# Nanobody variants against a DUF5133 domain-containing protein

Target, a DUF5133 domain-containing protein: MLMPDPGFVRSLLSRYAELQMRCSERPDLKLRWQLDDVTYTLCVATGTRDIREALAVADRVLERSAQGTAAGDRSGGPAADAATP

Starting nanobody, numbered sequentially along the chain: EVQLVESGGGLVKPGGSLRLSCAASGFTVSDYTMAWFRQAPGKEREFVSAILHRTITVYARSVKGRFTISRDNAKNSLYLQMNSLRAEDTAVYYCAAILGYLYISSKDSYDYWGQGTLVTVSS

This is the structural model for those sequences.
Amino acid sequence: MLMPDPGFVRSLLSRYAELQMRCSERPDLKLRWQLDDVTYTLCVATGTRDIREALAVADRVLERSAQGTAAGDRSGGPAADAATP
Amino acid sequence: EVQLVESGGGLVKPGGSLRLSCAASGFTVSDYTMAWFRQAPGKEREFVSAILHRTITVYARSVKGRFTISRDNAKNSLYLQMNSLRAEDTAVYYCAAILGYLYISSKDSYDYWGQGTLVTVSS
């Protein structure tokens, strides 16, 4: 899958982070559905099968956008280290 | 060695303002999700705010519109500007860091923590 627009990815990540926080404050079925929806959209937009992979791809998309034509690829992205507390 | 050191806590009257600082060493704050948590006496540590990927910020509902999280990459520091403080904001405030964006509001996900700084809001 082609790399998605950085602006779109940023908006999805922002919404994911907001919904994740709101769901953690108190269980709410509507908030859970909204979180599932943005999670699905992130997976589709990044061409991945789960949120952990989707977030790793999203980080790389945003890092490349921030650096322009970045020379190196950092493996300090989100999913690998944050997945197992 | 990784350290997070909070400062700026103190006693303030309701409606007042306070700015917390968190100095980080041993890692670059711009590479991490940086967050503030707080723990009131007798309660569980709860999420306050996080900043991820330079400009994305998230706030707990109870503080949104009153608190502002920011960071200064040159000083490798995280800040929390707290305005319109209320008695229920009284707590020990903790700076925390995690690599990535998964479960950013869960205290159990964070790898690095500061010692905390006490904020007391009292009339």

All structures and effects on binding described here come from computation, not measurement.

## Step 1: H53R

If the binder takes on H53R, its predicted engagement with the target is enhanced. In CDR2, H53 hydrogen-bonds to target R10 and rests against target L62, whereas arginine forms a salt bridge with target D59. Binder R54 also gains a salt bridge to D59, contact with L62 and a backbone hydrogen bond to R10. A long cationic side chain apparently suits this acidic stretch of helix, and the variant becomes the parent.

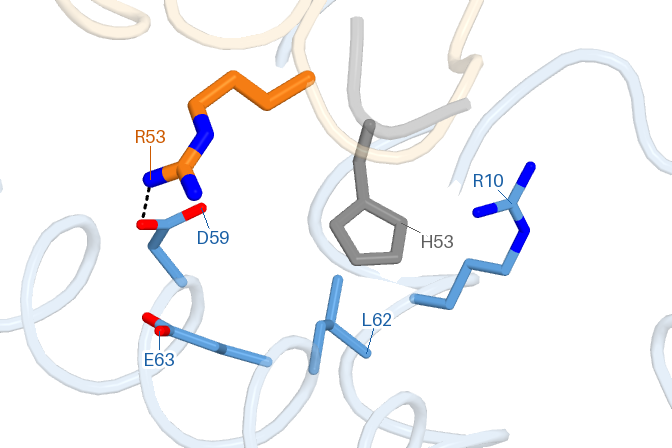
H53R, with the old side chain in gray, the new one in orange, and target R10, D59, L62 and E63 in blue. In every panel, a dashed line is a polar contact in that particular model; the discussion ignores those that don't recur across predictions.

## Step 2: T55D

T55D seems not to matter for predicted binding. The backbone hydrogen bond from this CDR2 position to target R10 fades to a glancing contact, and binder R54 loses its salt bridge to target D59 and its packing against target E63. These losses carry no evident cost, and the parent is unchanged.

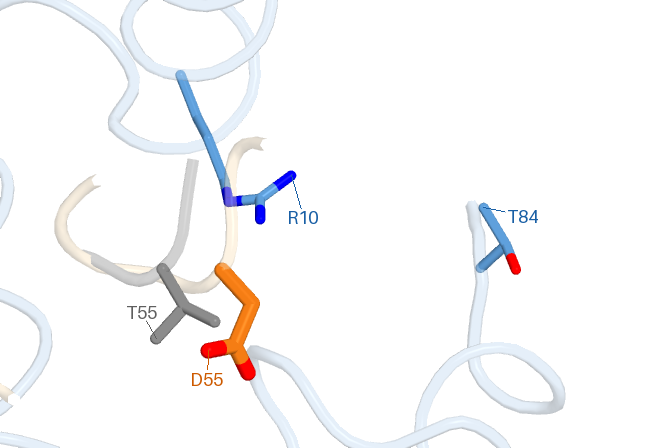
T55D beside target R10 and T84.

## Step 3: L52H

With L52H, modelled binding suffers greatly. Binder L52, in CDR2, only grazes target A17, yet the histidine variant cannot be placed reliably on the target. So light a contact does not explain the loss, although leucine may help shape the loop. L52 stays.

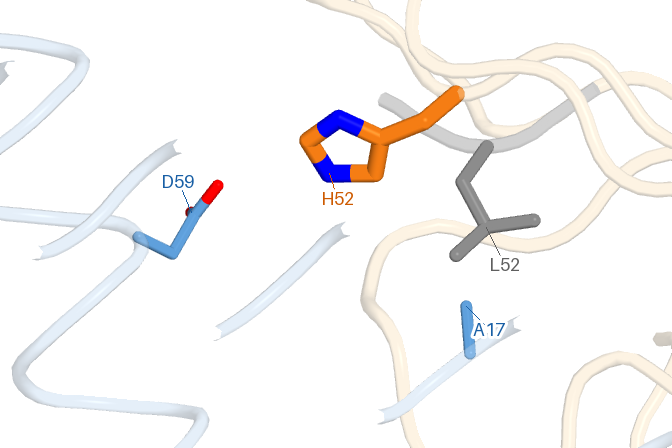
L52H with target A17 and D59.

## Step 4: R53H/R54N

If the parent takes on R53H/R54N, engagement is expected to be severely impaired. The edits remove the arginines that pair with target D59 and, in the case of binder R54, with target E63, and no dependable complex emerges. Lost charge pairing is a plausible cause, but the two edits cannot be separated. Neither is kept.

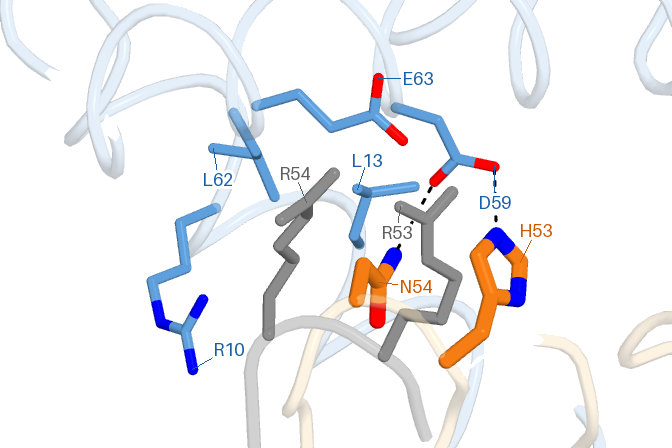
R53H/R54N with target R10, L13, D59, L62 and E63.

## Step 5: T55D/L102Y

T55D/L102Y seems to hurt predicted binding. In CDR3, L102 lies against target I51, R52 and L55, of which tyrosine retains only R52. Binder D55 merely brushes target R10, while binder Y103 gains contact with target Q20. Because T55D alone is neutral in this parent, L102Y is the likelier cause. The pair is dropped.

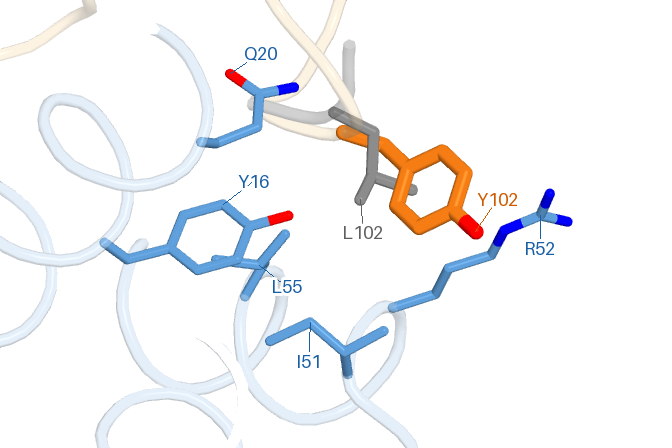
L102Y among target Y16, Q20, I51, R52 and L55.

## Step 6: Y103P

In the case of Y103P, computed binding suffers badly. Binder Y103, in CDR3, hydrogen-bonds through its backbone to target Q20, and the variant has no well-defined bound position. Proline lacks an amide hydrogen and restricts the backbone, either of which could disrupt this arrangement. The parent stands.

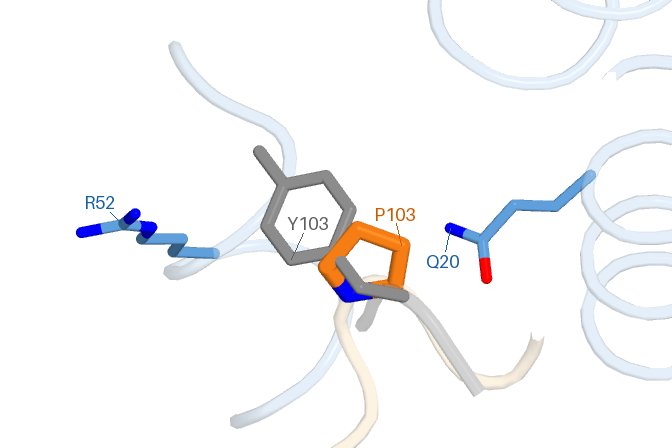
Y103P near target Q20 and R52.

## Step 7: L52R

If the binder acquires L52R, its modelled engagement is greatly impaired. The faint contact with target A17 gives way to an uncertain placement of the whole nanobody. As histidine fares similarly, the position may not accommodate larger polar side chains. Leucine is again retained.

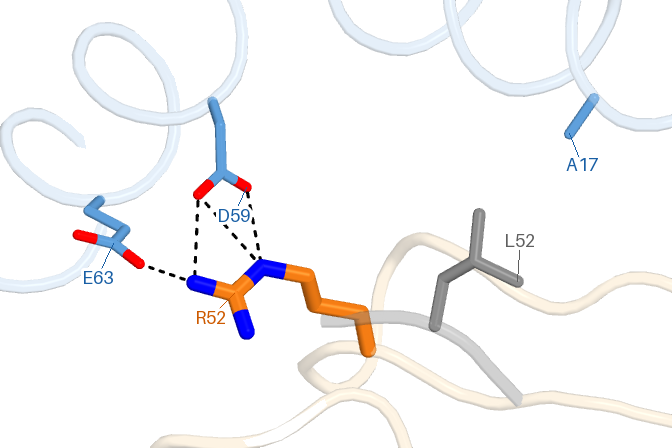
L52R with target A17, D59 and E63.

## Step 8: R53Y

R53Y appears to hurt predicted binding severely. Tyrosine cannot reproduce the salt bridge to target D59, and the model finds no convincing complex. Together with the advantage of arginine over histidine, this suggests that binder position 53 needs charge and reach that a ring does not supply. R53 stays.

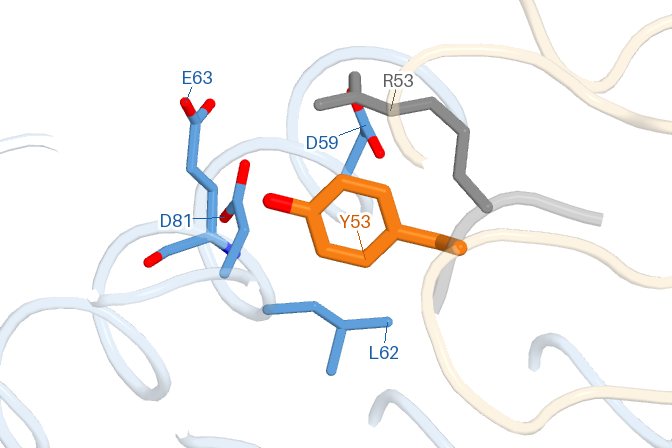
R53Y with target D59, L62, E63 and D81.

## Step 9: Y101G

With Y101G, expected binding falls sharply. In CDR3, Y101 lies across target L13, L55 and D59 and hydrogen-bonds to D59. Glycine removes that side chain and probably loosens the loop, which may be why no reliable binding mode remains. The edit is discarded.

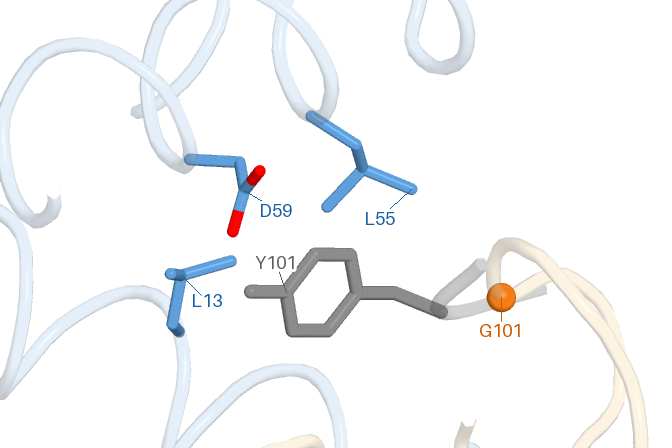
Y101G laid onto the parent's pose, with target L13, L55 and D59.

## Step 10: R54Y

If the parent takes on R54Y, its predicted engagement is greatly enhanced. This CDR2 position gives up salt bridges to target D59 and E63 but keeps its backbone hydrogen bond to target R10 and its contact with target L62. Tyrosine adds hydrogen bonds to the D59 side chain and to the backbone of D59 and E63.

Binder R53 now pairs with both acidic residues. One arginine may therefore be enough for this patch, leaving its neighbor free to lay a ring against the helix. The variant, carrying H53R/R54Y, becomes the parent.

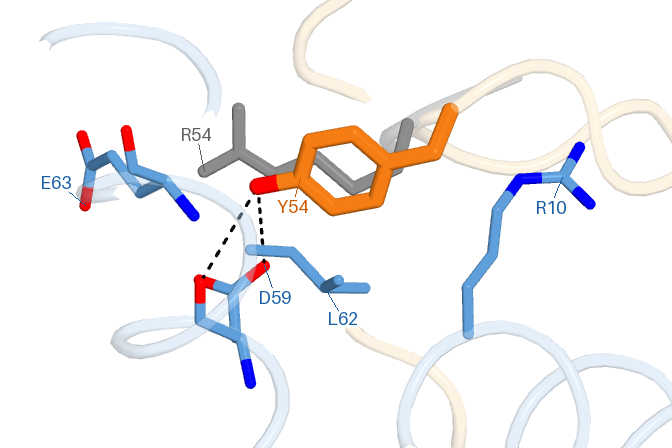
R54Y with target R10, D59, L62 and E63.

## Step 11: R53H/L102E

R53H/L102E seems to do great harm to computed binding. Histidine removes the arginine paired with target D59 and E63, while glutamate replaces a leucine resting on target R52 and L55. No trustworthy complex results, despite the possibility of pairing glutamate with target R52. Either edit could be responsible, and neither is carried forward.

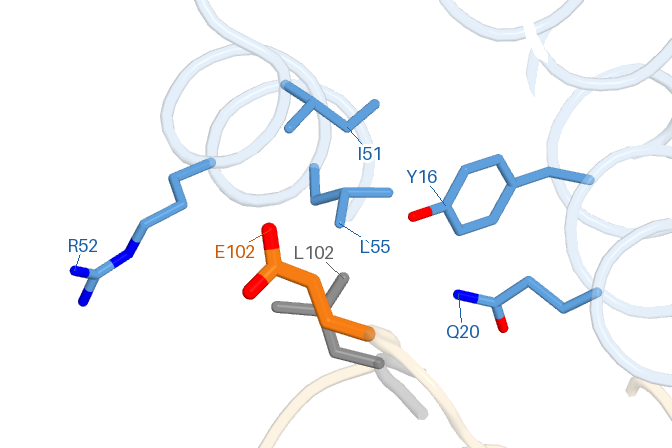
L102E among target Y16, Q20, I51, R52 and L55.

## Step 12: Y59W/Y103L

As for Y59W/Y103L, modelled binding suffers heavily. Binder position 59, in CDR2, still only skims target M21, and binder L103 preserves the backbone hydrogen bond to target Q20. Elsewhere, the salt bridge between framework K64 and target E18 disappears. These modest changes do not clearly account for so large a decline. The parent is kept.

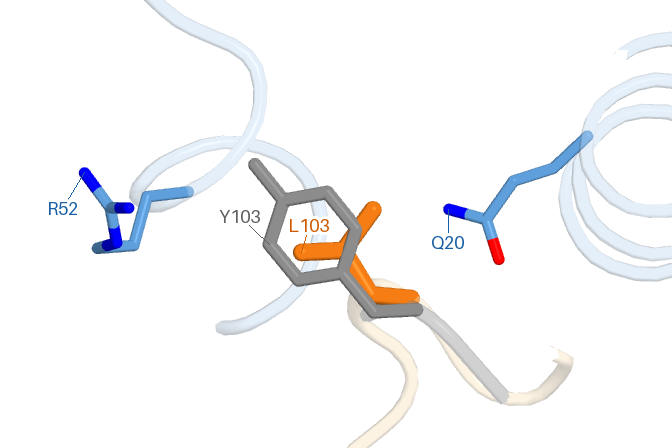
Y103L near target Q20 and R52.

## Step 13: R53A/Y59K

If the binder adopts R53A/Y59K, engagement is predicted to be much impaired. Alanine cannot pair with target D59 or E63, lysine replaces a tyrosine in marginal contact with target M21, and the bound orientation becomes uncertain. The result fits the other replacements of R53, though Y59K may contribute. Both edits are dropped.

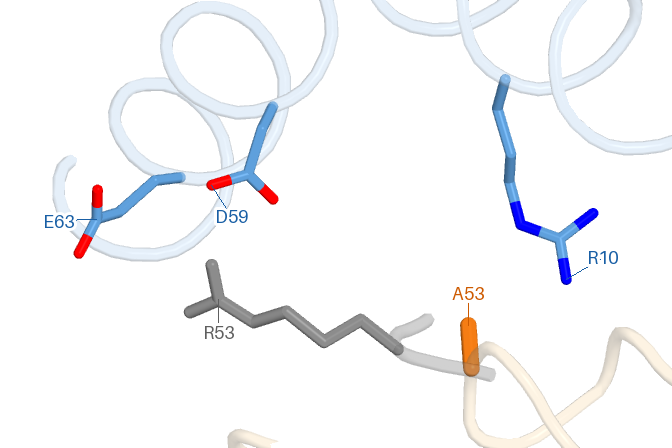
R53A laid onto the parent's pose, with target R10, D59 and E63.

## Step 14: V58N/I104H

V58N/I104H appears to weaken predicted binding greatly. In the parent, V58 of CDR2 sits against target A17, and I104 of CDR3 makes a backbone hydrogen bond to target Q20. The variant yields no credible complex. Both edits put polar groups in place of aliphatic ones, which may disturb packing along this helix, but their shares are unknown. The parent stands.

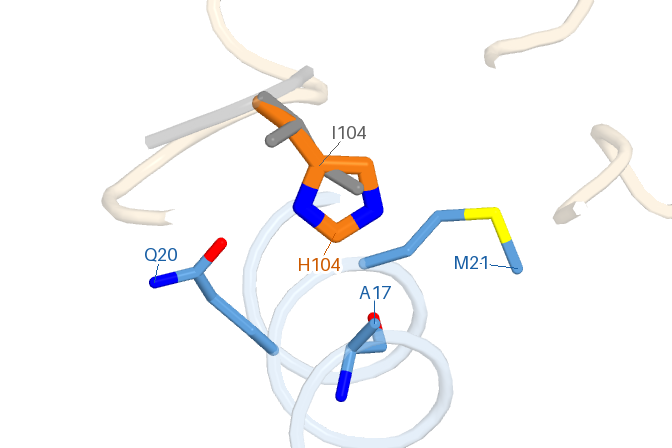
I104H with target A17, Q20 and M21.

## Step 15: L52V/T57R

With L52V/T57R, computed binding suffers severely. Within CDR2, L52 has only slight contact with target A17 and T57 has no persistent target partner, yet the variant cannot be positioned with confidence. The contacts offer no explanation, and a change in loop shape from either edit is only a possibility. Neither is retained.

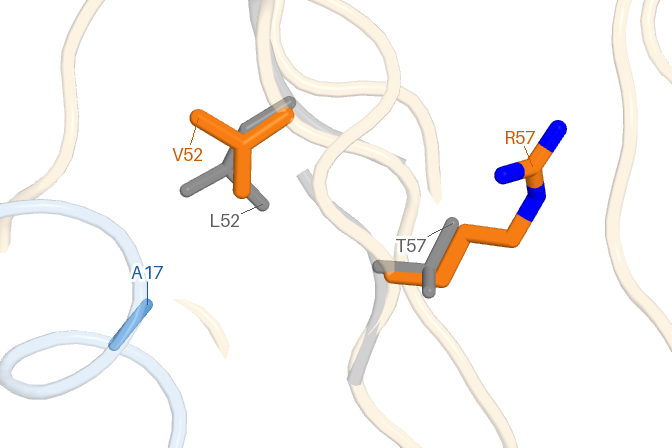
L52V/T57R laid onto the parent's pose, with target A17.

## Step 16: V58Q

If the parent acquires V58Q, its expected engagement is strongly impaired. Glutamine keeps the contact with target A17, reaches target E18 and hydrogen-bonds to the backbone of target S14, but binder K64 loses its salt bridge to E18. The added contacts apparently fail to offset that loss or the cost of placing an amide on a nonpolar spot. V58 stays.

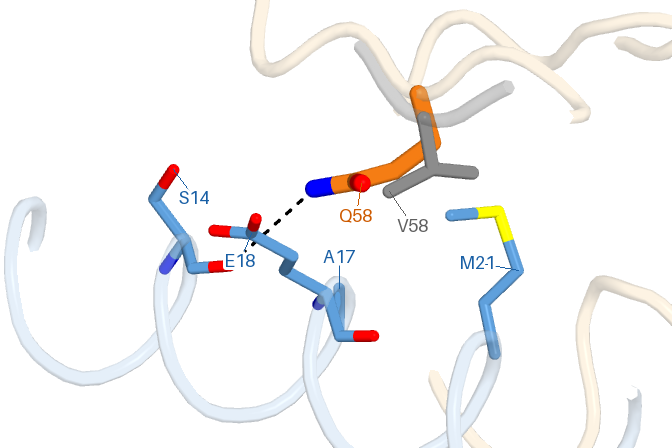
V58Q with target S14, A17, E18 and M21.

## Step 17: L102Y

L102Y alone seems to hurt modelled binding. Tyrosine keeps the contacts with target R52 and L55 and adds target I51. Nearby, binder Y103 exchanges its backbone hydrogen bond to target Q20 for a packing contact, and binder S105 gains a hydrogen bond to Q20. Tyrosine is unfavorable here and in step 5 despite touching different residues, so its bulk may shift CDR3. The edit is not kept.

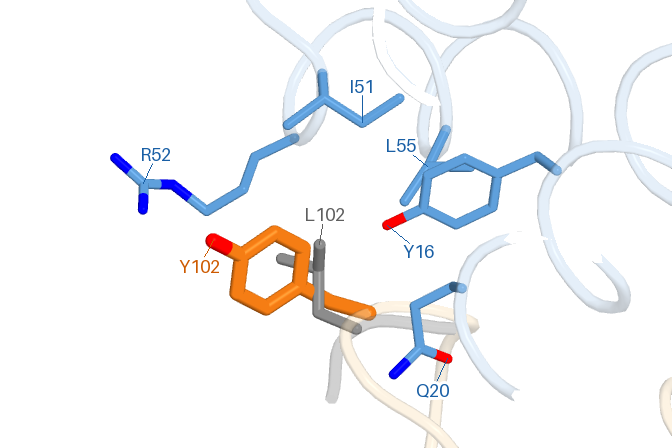
L102Y with target Y16, Q20, I51, R52 and L55.

## Step 18: Y54F/T55D

In the case of Y54F/T55D, predicted binding improves. Phenylalanine gives up the tyrosine's hydrogen bonds to target D59 and E63 and lies against target L62 and E63. Both edited positions keep their backbone hydrogen bonds to target R10. The hydroxyl thus looks dispensable, and aspartate might complement the charge of R10, although no salt bridge is seen. T55D is neutral in an earlier parent, but neither edit is tested alone in this one. Both are carried forward.

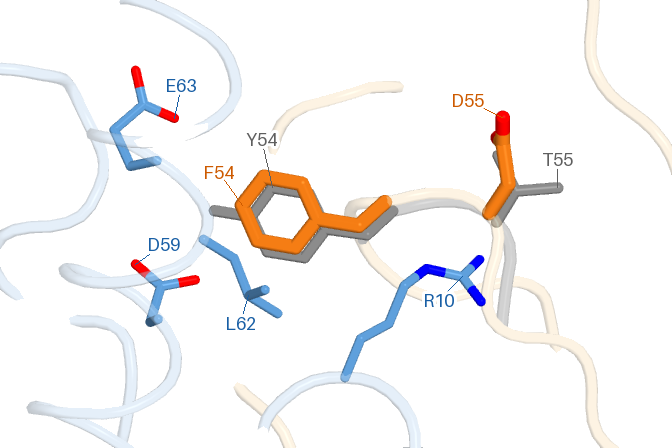
Y54F/T55D with target R10, D59, L62 and E63.

## The H53R/R54F/T55D design

The best design of the series differs from the start by H53R/R54F/T55D, all in CDR2, and is predicted to bind far better, with a confidently modelled interface.

Final sequence: EVQLVESGGGLVKPGGSLRLSCAASGFTVSDYTMAWFRQAPGKEREFVSAILRFDITVYARSVKGRFTISRDNAKNSLYLQMNSLRAEDTAVYYCAAILGYLYISSKDSYDYWGQGTLVTVSS

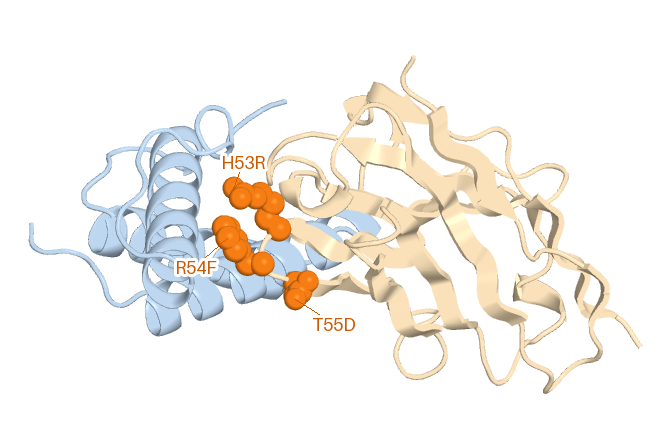
The whole final complex, with the target in pale blue, the binder in pale orange and the side chains that differ from the start as orange spheres.

The predictions favor a CDR2 with arginine at position 53, paired with target D59 and E63, followed by an aromatic ring at 54 against target L62. Binder positions 54 and 55 hold target R10 through backbone hydrogen bonds, and 55 accepts threonine or aspartate. Compact, nonpolar valine is preferred at binder position 58, over target A17 and M21, and leucine at 52 despite its minimal contact.

In CDR3, the predictions favor tyrosine at 101, spanning target L13, L55 and D59, leucine at 102, and an undisturbed backbone at 103 and 104 facing target Q20. Binder F47, I56, R61, K64 and S105 complete the interface but are never varied, so their preferences remain unknown.

The models disfavor removing binder R53 or the ring of Y101, larger polar residues at binder positions 52 and 58, tyrosine at 102 and proline at 103. Variants that lose the salt bridge from binder K64 to target E18 also fare poorly, even when they add contacts elsewhere.